The target is leucine-rich repeat-containing protein 57.

Target sequence: MVNLKNLSVRNNQIAQLPDCFGQLKKLENIQLAQNQLRSLPSSFASLNSLRQLVLSNNSFTTIPESILKLTNLQLLDLSSNQITQIPDQIQAIQVDELNLNDNRIAKISEHIRLCPRLKTLRIDRNNLALDTIPAGLLTDSNLSLLSYEGNRFDAKAFQGKEGYEQVIANWLI

Starting nanobody, numbered sequentially rather than by an antibody scheme: EVQLVESGGGLVQTGDSLRLSCAASGSLSGVDLAAWFRQAPGKQRELVARVFASGRTDYADFAKVRFTISRDTAKQTVYLQMSSLRPEDTAVYYCAVFRGGNQYWGQGTQVTVSS

Predicted complex (target, then binder):
Amino acid sequence: MVNLKNLSVRNNQIAQLPDCFGQLKKLENIQLAQNQLRSLPSSFASLNSLRQLVLSNNSFTTIPESILKLTNLQLLDLSSNQITQIPDQIQAIQVDELNLNDNRIAKISEHIRLCPRLKTLRIDRNNLALDTIPAGLLTDSNLSLLSYEGNRFDAKAFQGKEGYEQVIANWLI
Amino acid sequence: EVQLVESGGGLVQTGDSLRLSCAASGSLSGVDLAAWFRQAPGKQRELVARVFASGRTDYADFAKVRFTISRDTAKQTVYLQMSSLRPEDTAVYYCAVFRGGNQYWGQGTQVTVSS
């Protein structure tokens, strides 16, 4: 049990995780999609081996603080939740892929440009207006992919935004 | 959401020309870029050419003189015109389209150039 590297508990109507999850220190991959989670236990911040976390199709309204403290996390999937913003604290996240598709995001902190390793950001089908996307995300970004469909602007409008051509030149992995 | 089908590959001789086509299932209007990649046996997939929404094109060094990428938004098709083909151009050629920042890939078409 404590040597477990991979855990999958998808589609199980789970509303809460027990505090003992923090004892699974060797976990590298956690799949918790299609549950009813609204929060994570604070002990999640102790999962120092965690590299991939899938929390899609849950009930989060904010990005959980314990996830922001995971320094080895590479992939975070929070798609299909009810998150309303990307907060200033996002700058601490170490992931190279952040999936926030299908949320309710209307605000992105300018600190997003300070993410040290972010290469893929997915923000399809949120509530973003063009002017709420920080210029620094495009002009100062090392993103290899930024998805943006289904917001309060069309592709032509986005393609006219400052920094667009800089980001798109990096979009070939 | 976008399906891509490549065609036009085949077996040809050194020095021949081929035109590859990539038919898209949806509109290419609003696409960020379209691109052709290739992958030879045992090699990494590599960019051949890309065309941006602005119409700007970029080419790999091996392709700059011999290959031309274009797109026809009325026909929802991306083309790669290849001339002066060499045995080292033998590869599976893949079409890719980026729309809204998302990547869509075709299944590939084989090009084999014999000496």

Every structure and binding outcome here is a computer prediction, not a measurement.

## Variant 1: positions 99, 100 and 102

Are isoleucine in place of Arg99, proline in place of Gly100 and aspartate in place of Asn102 likely to make the binder stickier?

Prediction: No, likely far less sticky, with no reliable bound structure. In the parent sequence, these CDR3 residues form a salt bridge to target Glu149, a backbone hydrogen bond to target Tyr148, and hydrogen bonds to target Arg122 and Asp124. Proline lacks a backbone NH, and aspartate may repel Asp124, so either could contribute.

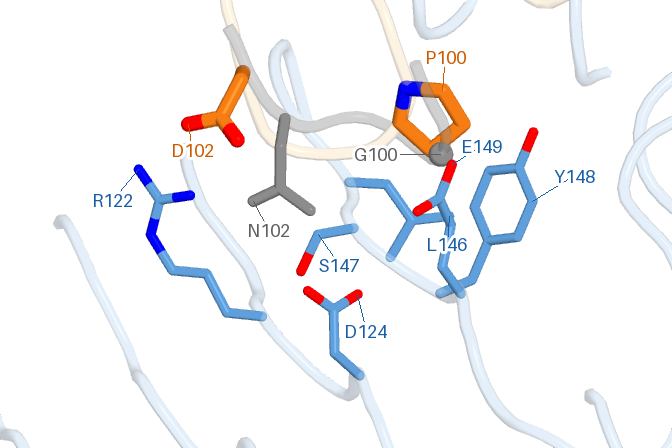
Proline in place of Gly100 and aspartate in place of Asn102, with old side chains gray, new ones orange, and target residues including Asp124 and Tyr148 blue. Here and below, any dashes link polar atoms that lie close in one sampled model; the description keeps to bonds found in a majority of the models.

## Variant 2: positions 30, 99 and 100

Is the binder worse with methionine in place of Gly30, tyrosine in place of Arg99 and histidine in place of Gly100?

Prediction: Yes, it binds far worse. The Arg99 salt bridge is given up, and the glycines' backbone bonds to target Gln159 and Tyr148 may be disturbed. The modelled complex is too uncertain to show which matters.

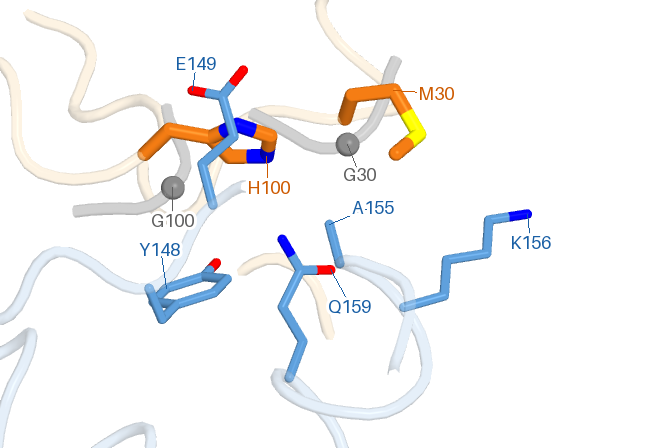
Histidine in place of Gly100 and methionine in place of Gly30, with target Tyr148 and Gln159.

## Variant 3: positions 32 and 52

What is the net effect of tyrosine in place of Asp32 and isoleucine in place of Phe52?

Prediction: A large net loss in binding, with no dependable placement. Binder Asp32 normally hydrogen-bonds to target Tyr148, Gln159 and Tyr164, while binder Phe52 rests against target Ile168. A bulky tyrosine probably cannot reproduce the compact carboxylate's network, though losing the ring at 52 may also hurt.

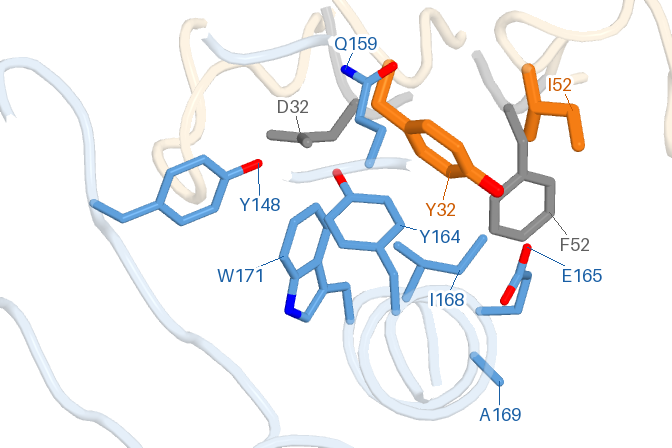
Tyrosine in place of Asp32 and isoleucine in place of Phe52, with target Tyr148, Gln159, Tyr164 and Ile168.

## Variant 4: positions 101 and 103

Is binding lower or higher with glutamate in place of Gly101 and tyrosine in place of Gln103?

Prediction: Much lower, and the new contacts are unclear. In the parent sequence, Gly101 skims target residues Leu145 to Tyr148, and Gln103 leans on target Leu145. There may be little room for larger side chains here.

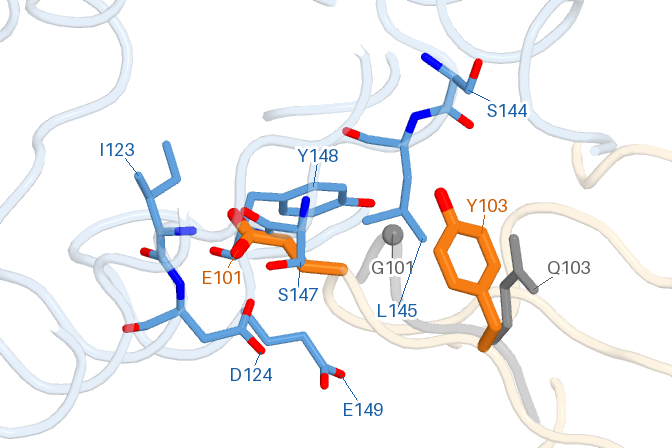
Glutamate in place of Gly101 and tyrosine in place of Gln103, overlaid on the parent's pose, with target Leu145 and Ser147.

## Variant 5: positions 30, 99 and 104

How does binding compare with asparagine in place of Gly30, leucine in place of Arg99 and aspartate in place of Tyr104?

Prediction: The variant binds more weakly than the parent sequence. Binder Asn30 keeps the backbone bond to target Gln159, Leu99 touches target Glu149 without a salt bridge, and Asp104 makes no lasting contact. CDR3 also loses its hydrogen bonds to target Tyr148, Arg122 and Asp124, which may explain the decline.

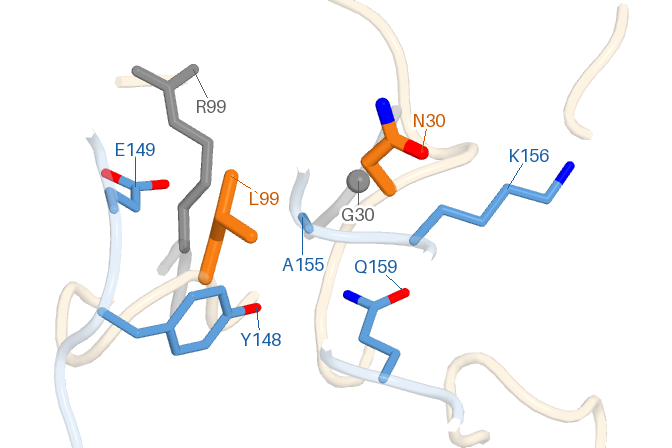
Asparagine in place of Gly30 and leucine in place of Arg99, with target Glu149 and Gln159.

## Variant 6: positions 30 and 98

Are aspartate in place of Gly30 and isoleucine in place of Phe98 likely to make the binder stickier?

Prediction: Yes, likely much stickier. Where binder Phe98 met target Trp171, Ile98 meets both Trp171 and Ile168. Binder Asp30 keeps the backbone bond to target Gln159, and its neighbour Val31 adds another. A branched aliphatic side chain may fit this hydrophobic patch better, but the edits cannot be credited separately. Both enter the parent sequence.

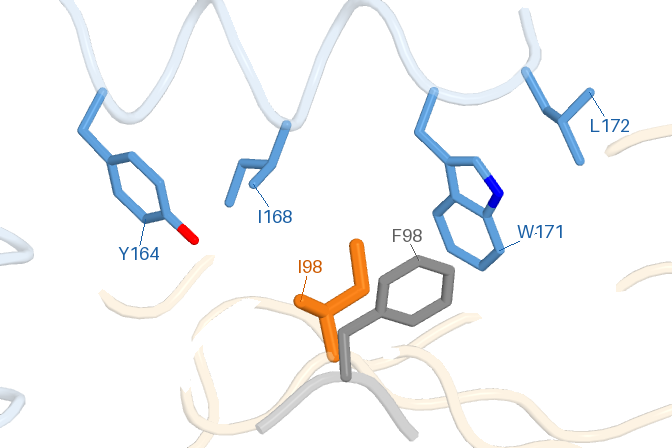
Isoleucine in place of Phe98, with target Ile168 and Trp171.

## Variant 7: positions 52, 56 and 101

Is the binder worse with asparagine in place of Phe52, lysine in place of Arg56 and alanine in place of Gly101?

Prediction: Yes, it binds far worse and finds no convincing position. In the parent sequence, Phe52 covers target Glu165, Ile168 and Ala169, and Arg56 forms a salt bridge with Glu165. Losing that aromatic cover is a plausible cause, as is crowding at position 101.

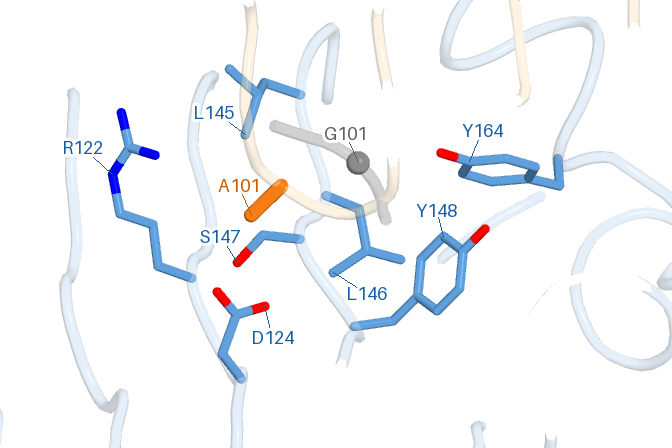
Alanine in place of Gly101, overlaid on the parent's pose, with target Leu145 to Tyr148.

## Variant 8: positions 33, 50 and 100

What is the net effect of tyrosine in place of Leu33, asparagine in place of Arg50 and leucine in place of Gly100?

Prediction: A net gain in binding. Binder Leu100 keeps the backbone bond to target Tyr148 and adds packing against Tyr148, Glu149 and Ala155. Position 33 trades target Trp171 for Ile168, Ala169 and Leu172, while binder Asn50 gives up arginine's hydrogen bonds to the target backbone. The extra packing seems to outweigh the losses, and all three edits carry forward.

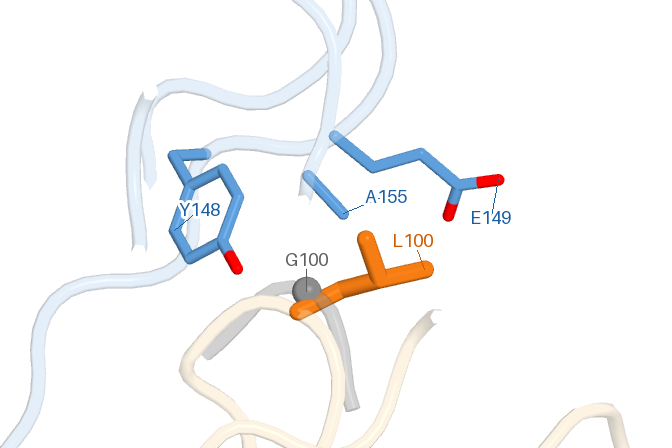
Leucine in place of Gly100, with target Tyr148, Glu149 and Ala155.

## Variant 9: positions 50, 53 and 100

Is binding lower or higher with arginine in place of Asn50, serine in place of Ala53 and tyrosine in place of Leu100?

Prediction: Lower. Binder Arg50 regains a hydrogen bond to target Ala169, and Tyr100 keeps leucine's partners. Binder Ser53 now hydrogen-bonds to target Gln159, while binder Asp32 loses its hold on that residue. This may be a poor exchange, though the contacts do not settle it.

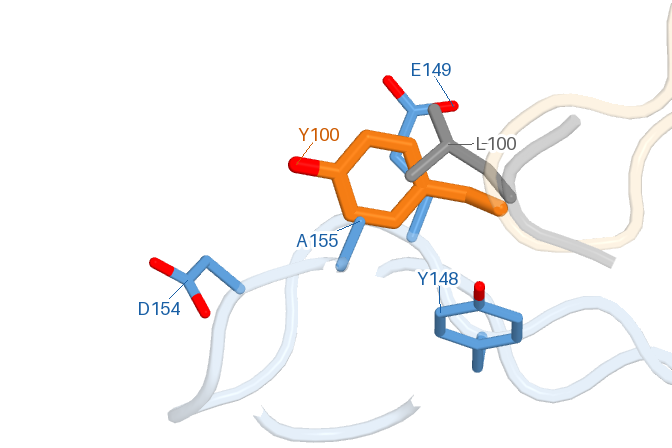
Tyrosine in place of Leu100, with target Tyr148, Glu149 and Ala155.

## Variant 10: positions 33, 99 and 103

How does binding compare with leucine in place of Tyr33, leucine in place of Arg99 and glutamate in place of Gln103?

Prediction: The variant binds more tightly than the parent sequence. Target Trp171 gains packing from binder Leu33, Phe37 and Glu103, and Glu103 hydrogen-bonds to it where glutamine bonded to target Ser144. Neither residue at 99 holds a steady contact. Enclosing the tryptophan, a large nonpolar ring with a hydrogen-bond donor, may explain the gain. All three edits are kept.

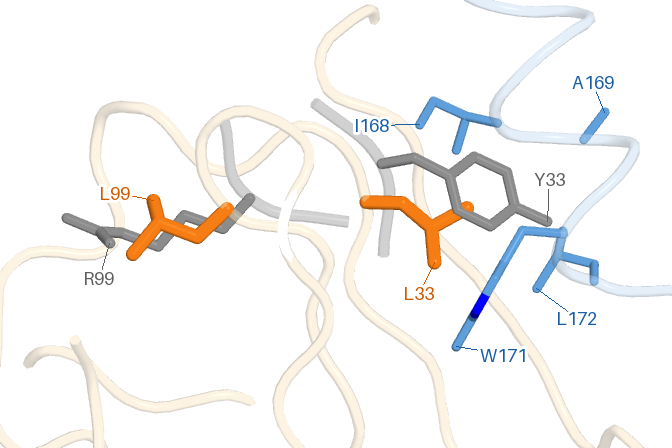
Leucine in place of both Tyr33 and Arg99, with target Ile168, Trp171 and Leu172.

## Variant 11: positions 30, 32 and 56

Are glutamate in place of Asp30, histidine in place of Asp32 and glutamine in place of Arg56 likely to make the binder stickier?

Prediction: No, likely far less sticky. Binder His32 still touches target Tyr164 and Ile168 but makes none of aspartate's hydrogen bonds. Position 30 lets go of target Gln159, and position 56 loses its salt bridge to target Glu165. Stripping these polar contacts together probably accounts for the drop.

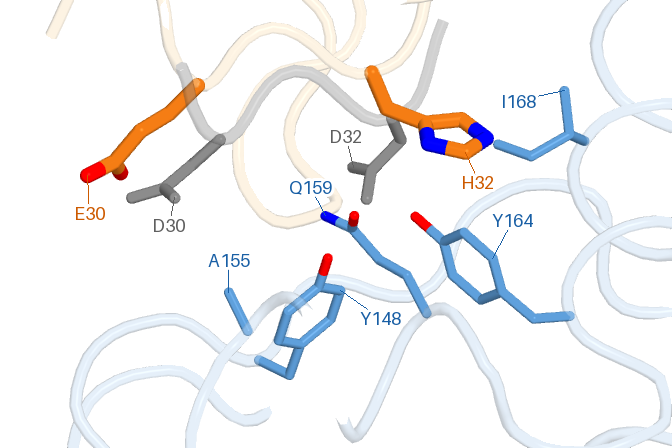
Histidine in place of Asp32 and glutamate in place of Asp30, with target Tyr148, Gln159 and Tyr164.

## Variant 12: positions 50 and 56

Is the binder worse with arginine in place of Asn50 and histidine in place of Arg56?

Prediction: Yes, it binds worse. Binder His56, probably neutral, offers target Glu165 a hydrogen bond instead of a salt bridge. Binder Arg50 reaches the backbone of target Ala169, but positions 50 and 33 both leave target Leu172. As in variant 9, the restored bond apparently fails to offset other losses.

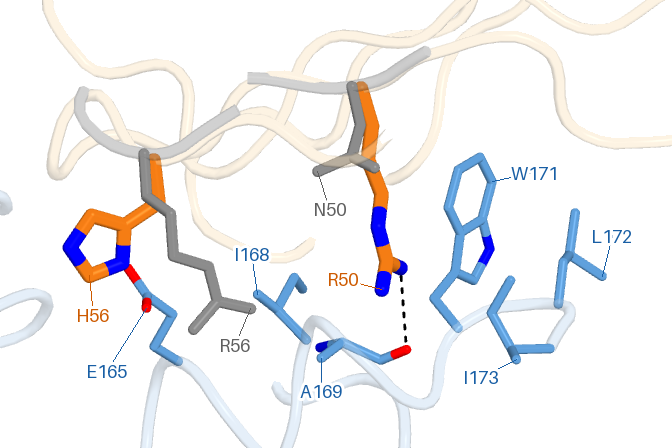
Arginine in place of Asn50 and histidine in place of Arg56, with target Glu165, Ala169 and Leu172.

## Variant 13: positions 100, 102 and 103

What is the net effect of glycine in place of Leu100, histidine in place of Asn102 and glutamine in place of Glu103?

Prediction: A net loss in binding. Binder Gly100 retains the backbone bond but sheds leucine's packing against target Tyr148, Glu149 and Ala155. Position 102 switches its hydrogen bond from target Arg122 to Asp124, and position 103 keeps its contacts. The missing leucine is a likely contributor, consistent with variant 8.

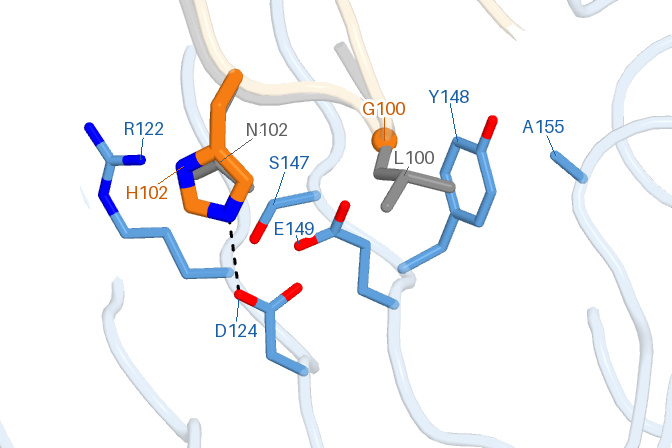
Glycine in place of Leu100 and histidine in place of Asn102, with target Arg122, Asp124 and Tyr148.

## Variant 14: positions 102 and 103

Is binding lower or higher with serine in place of Asn102 and aspartate in place of Glu103?

Prediction: Neither; essentially the same. Binder Asp103 preserves glutamate's contacts with target Leu145 and Trp171. Binder Ser102 only grazes target Arg122, suggesting that asparagine's hydrogen bond there is dispensable. The parent sequence stays as it is.

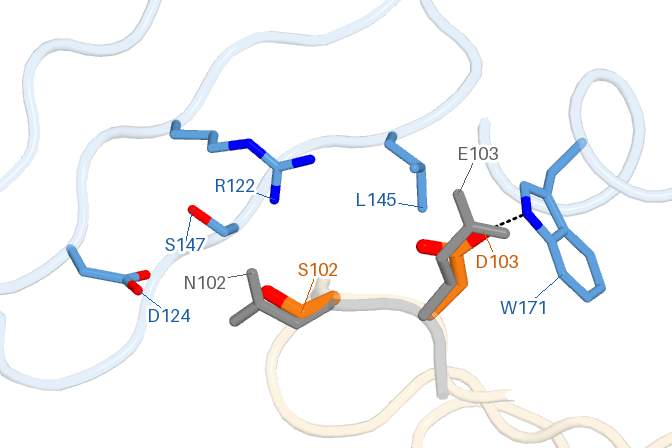
Aspartate in place of Glu103 and serine in place of Asn102, with target Arg122, Leu145 and Trp171.

## Variant 15: positions 31, 52 and 98

How does binding compare with threonine in place of Val31, arginine in place of Phe52 and tryptophan in place of Ile98?

Prediction: The variant binds far more weakly than the parent sequence. Binder Arg52 gains a salt bridge to target Glu165, but Trp98 loses isoleucine's contacts with target Leu145 and Ile168. CDR1 also loses its backbone bonds to target Gln159 and its packing against Ile168. The bulky tryptophan may be prying the surfaces apart.

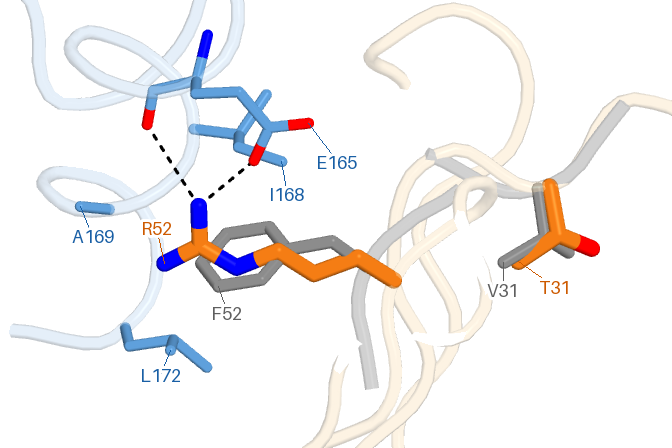
Arginine in place of Phe52 and threonine in place of Val31, with target Glu165 and Ile168.

## Variant 16: positions 33 and 101

Are phenylalanine in place of Leu33 and serine in place of Gly101 likely to make the binder stickier?

Prediction: No, likely far less sticky, with no trustworthy complex. In the parent sequence, Leu33 nestles among target Ile168, Trp171 and Leu172. An aromatic ring is tolerated there in variant 8, so suspicion falls on losing Gly101. Every variant replacing it fares far worse, though always alongside other edits.

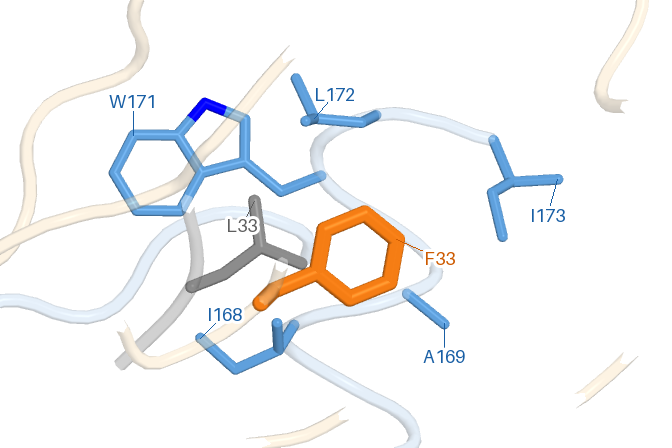
Phenylalanine in place of Leu33, with target Ile168, Trp171 and Leu172.

## What this target wants

The best design is variant 10, predicted to bind far better than the start. It carries aspartate in place of Gly30, asparagine in place of Arg50, isoleucine in place of Phe98, leucine in place of both Arg99 and Gly100, and glutamate in place of Gln103.

Final sequence: EVQLVESGGGLVQTGDSLRLSCAASGSLSDVDLAAWFRQAPGKQRELVANVFASGRTDYADFAKVRFTISRDTAKQTVYLQMSSLRPEDTAVYYCAVILLGNEYWGQGTQVTVSS

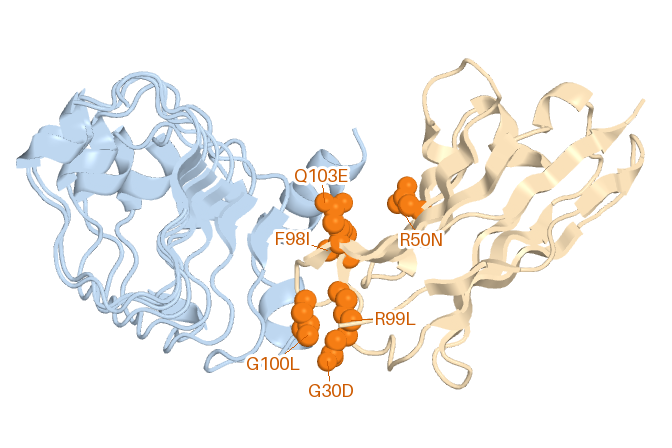
The final complex, with the target pale blue, the binder pale orange and side chains that differ from the start as orange spheres.

The predictions favor hydrophobic cover for the target's helical Ile168, Trp171 and Leu172: aliphatic side chains at binder positions 33 and 98, phenylalanine at 52, and support from framework Phe37, Leu47 and Trp105. Binder position 103 adds a hydrogen bond to Trp171, and either glutamate or aspartate appears to serve.

Around that core, they favor binder Asp32 bonding to target Tyr148, Gln159 and Tyr164, backbone bonds from positions 30 and 31 to Gln159, and binder Arg56 paired with target Glu165. In CDR3 they favor leucine at 100, combining packing with a backbone bond, followed by glycine at 101. Position 102 looks more forgiving.

Because the edits come in groups, the warnings are inferences. The predictions lean against any side chain at 101, proline at 100, tryptophan at 98, and replacing binder Asp32, Phe52 or Arg56.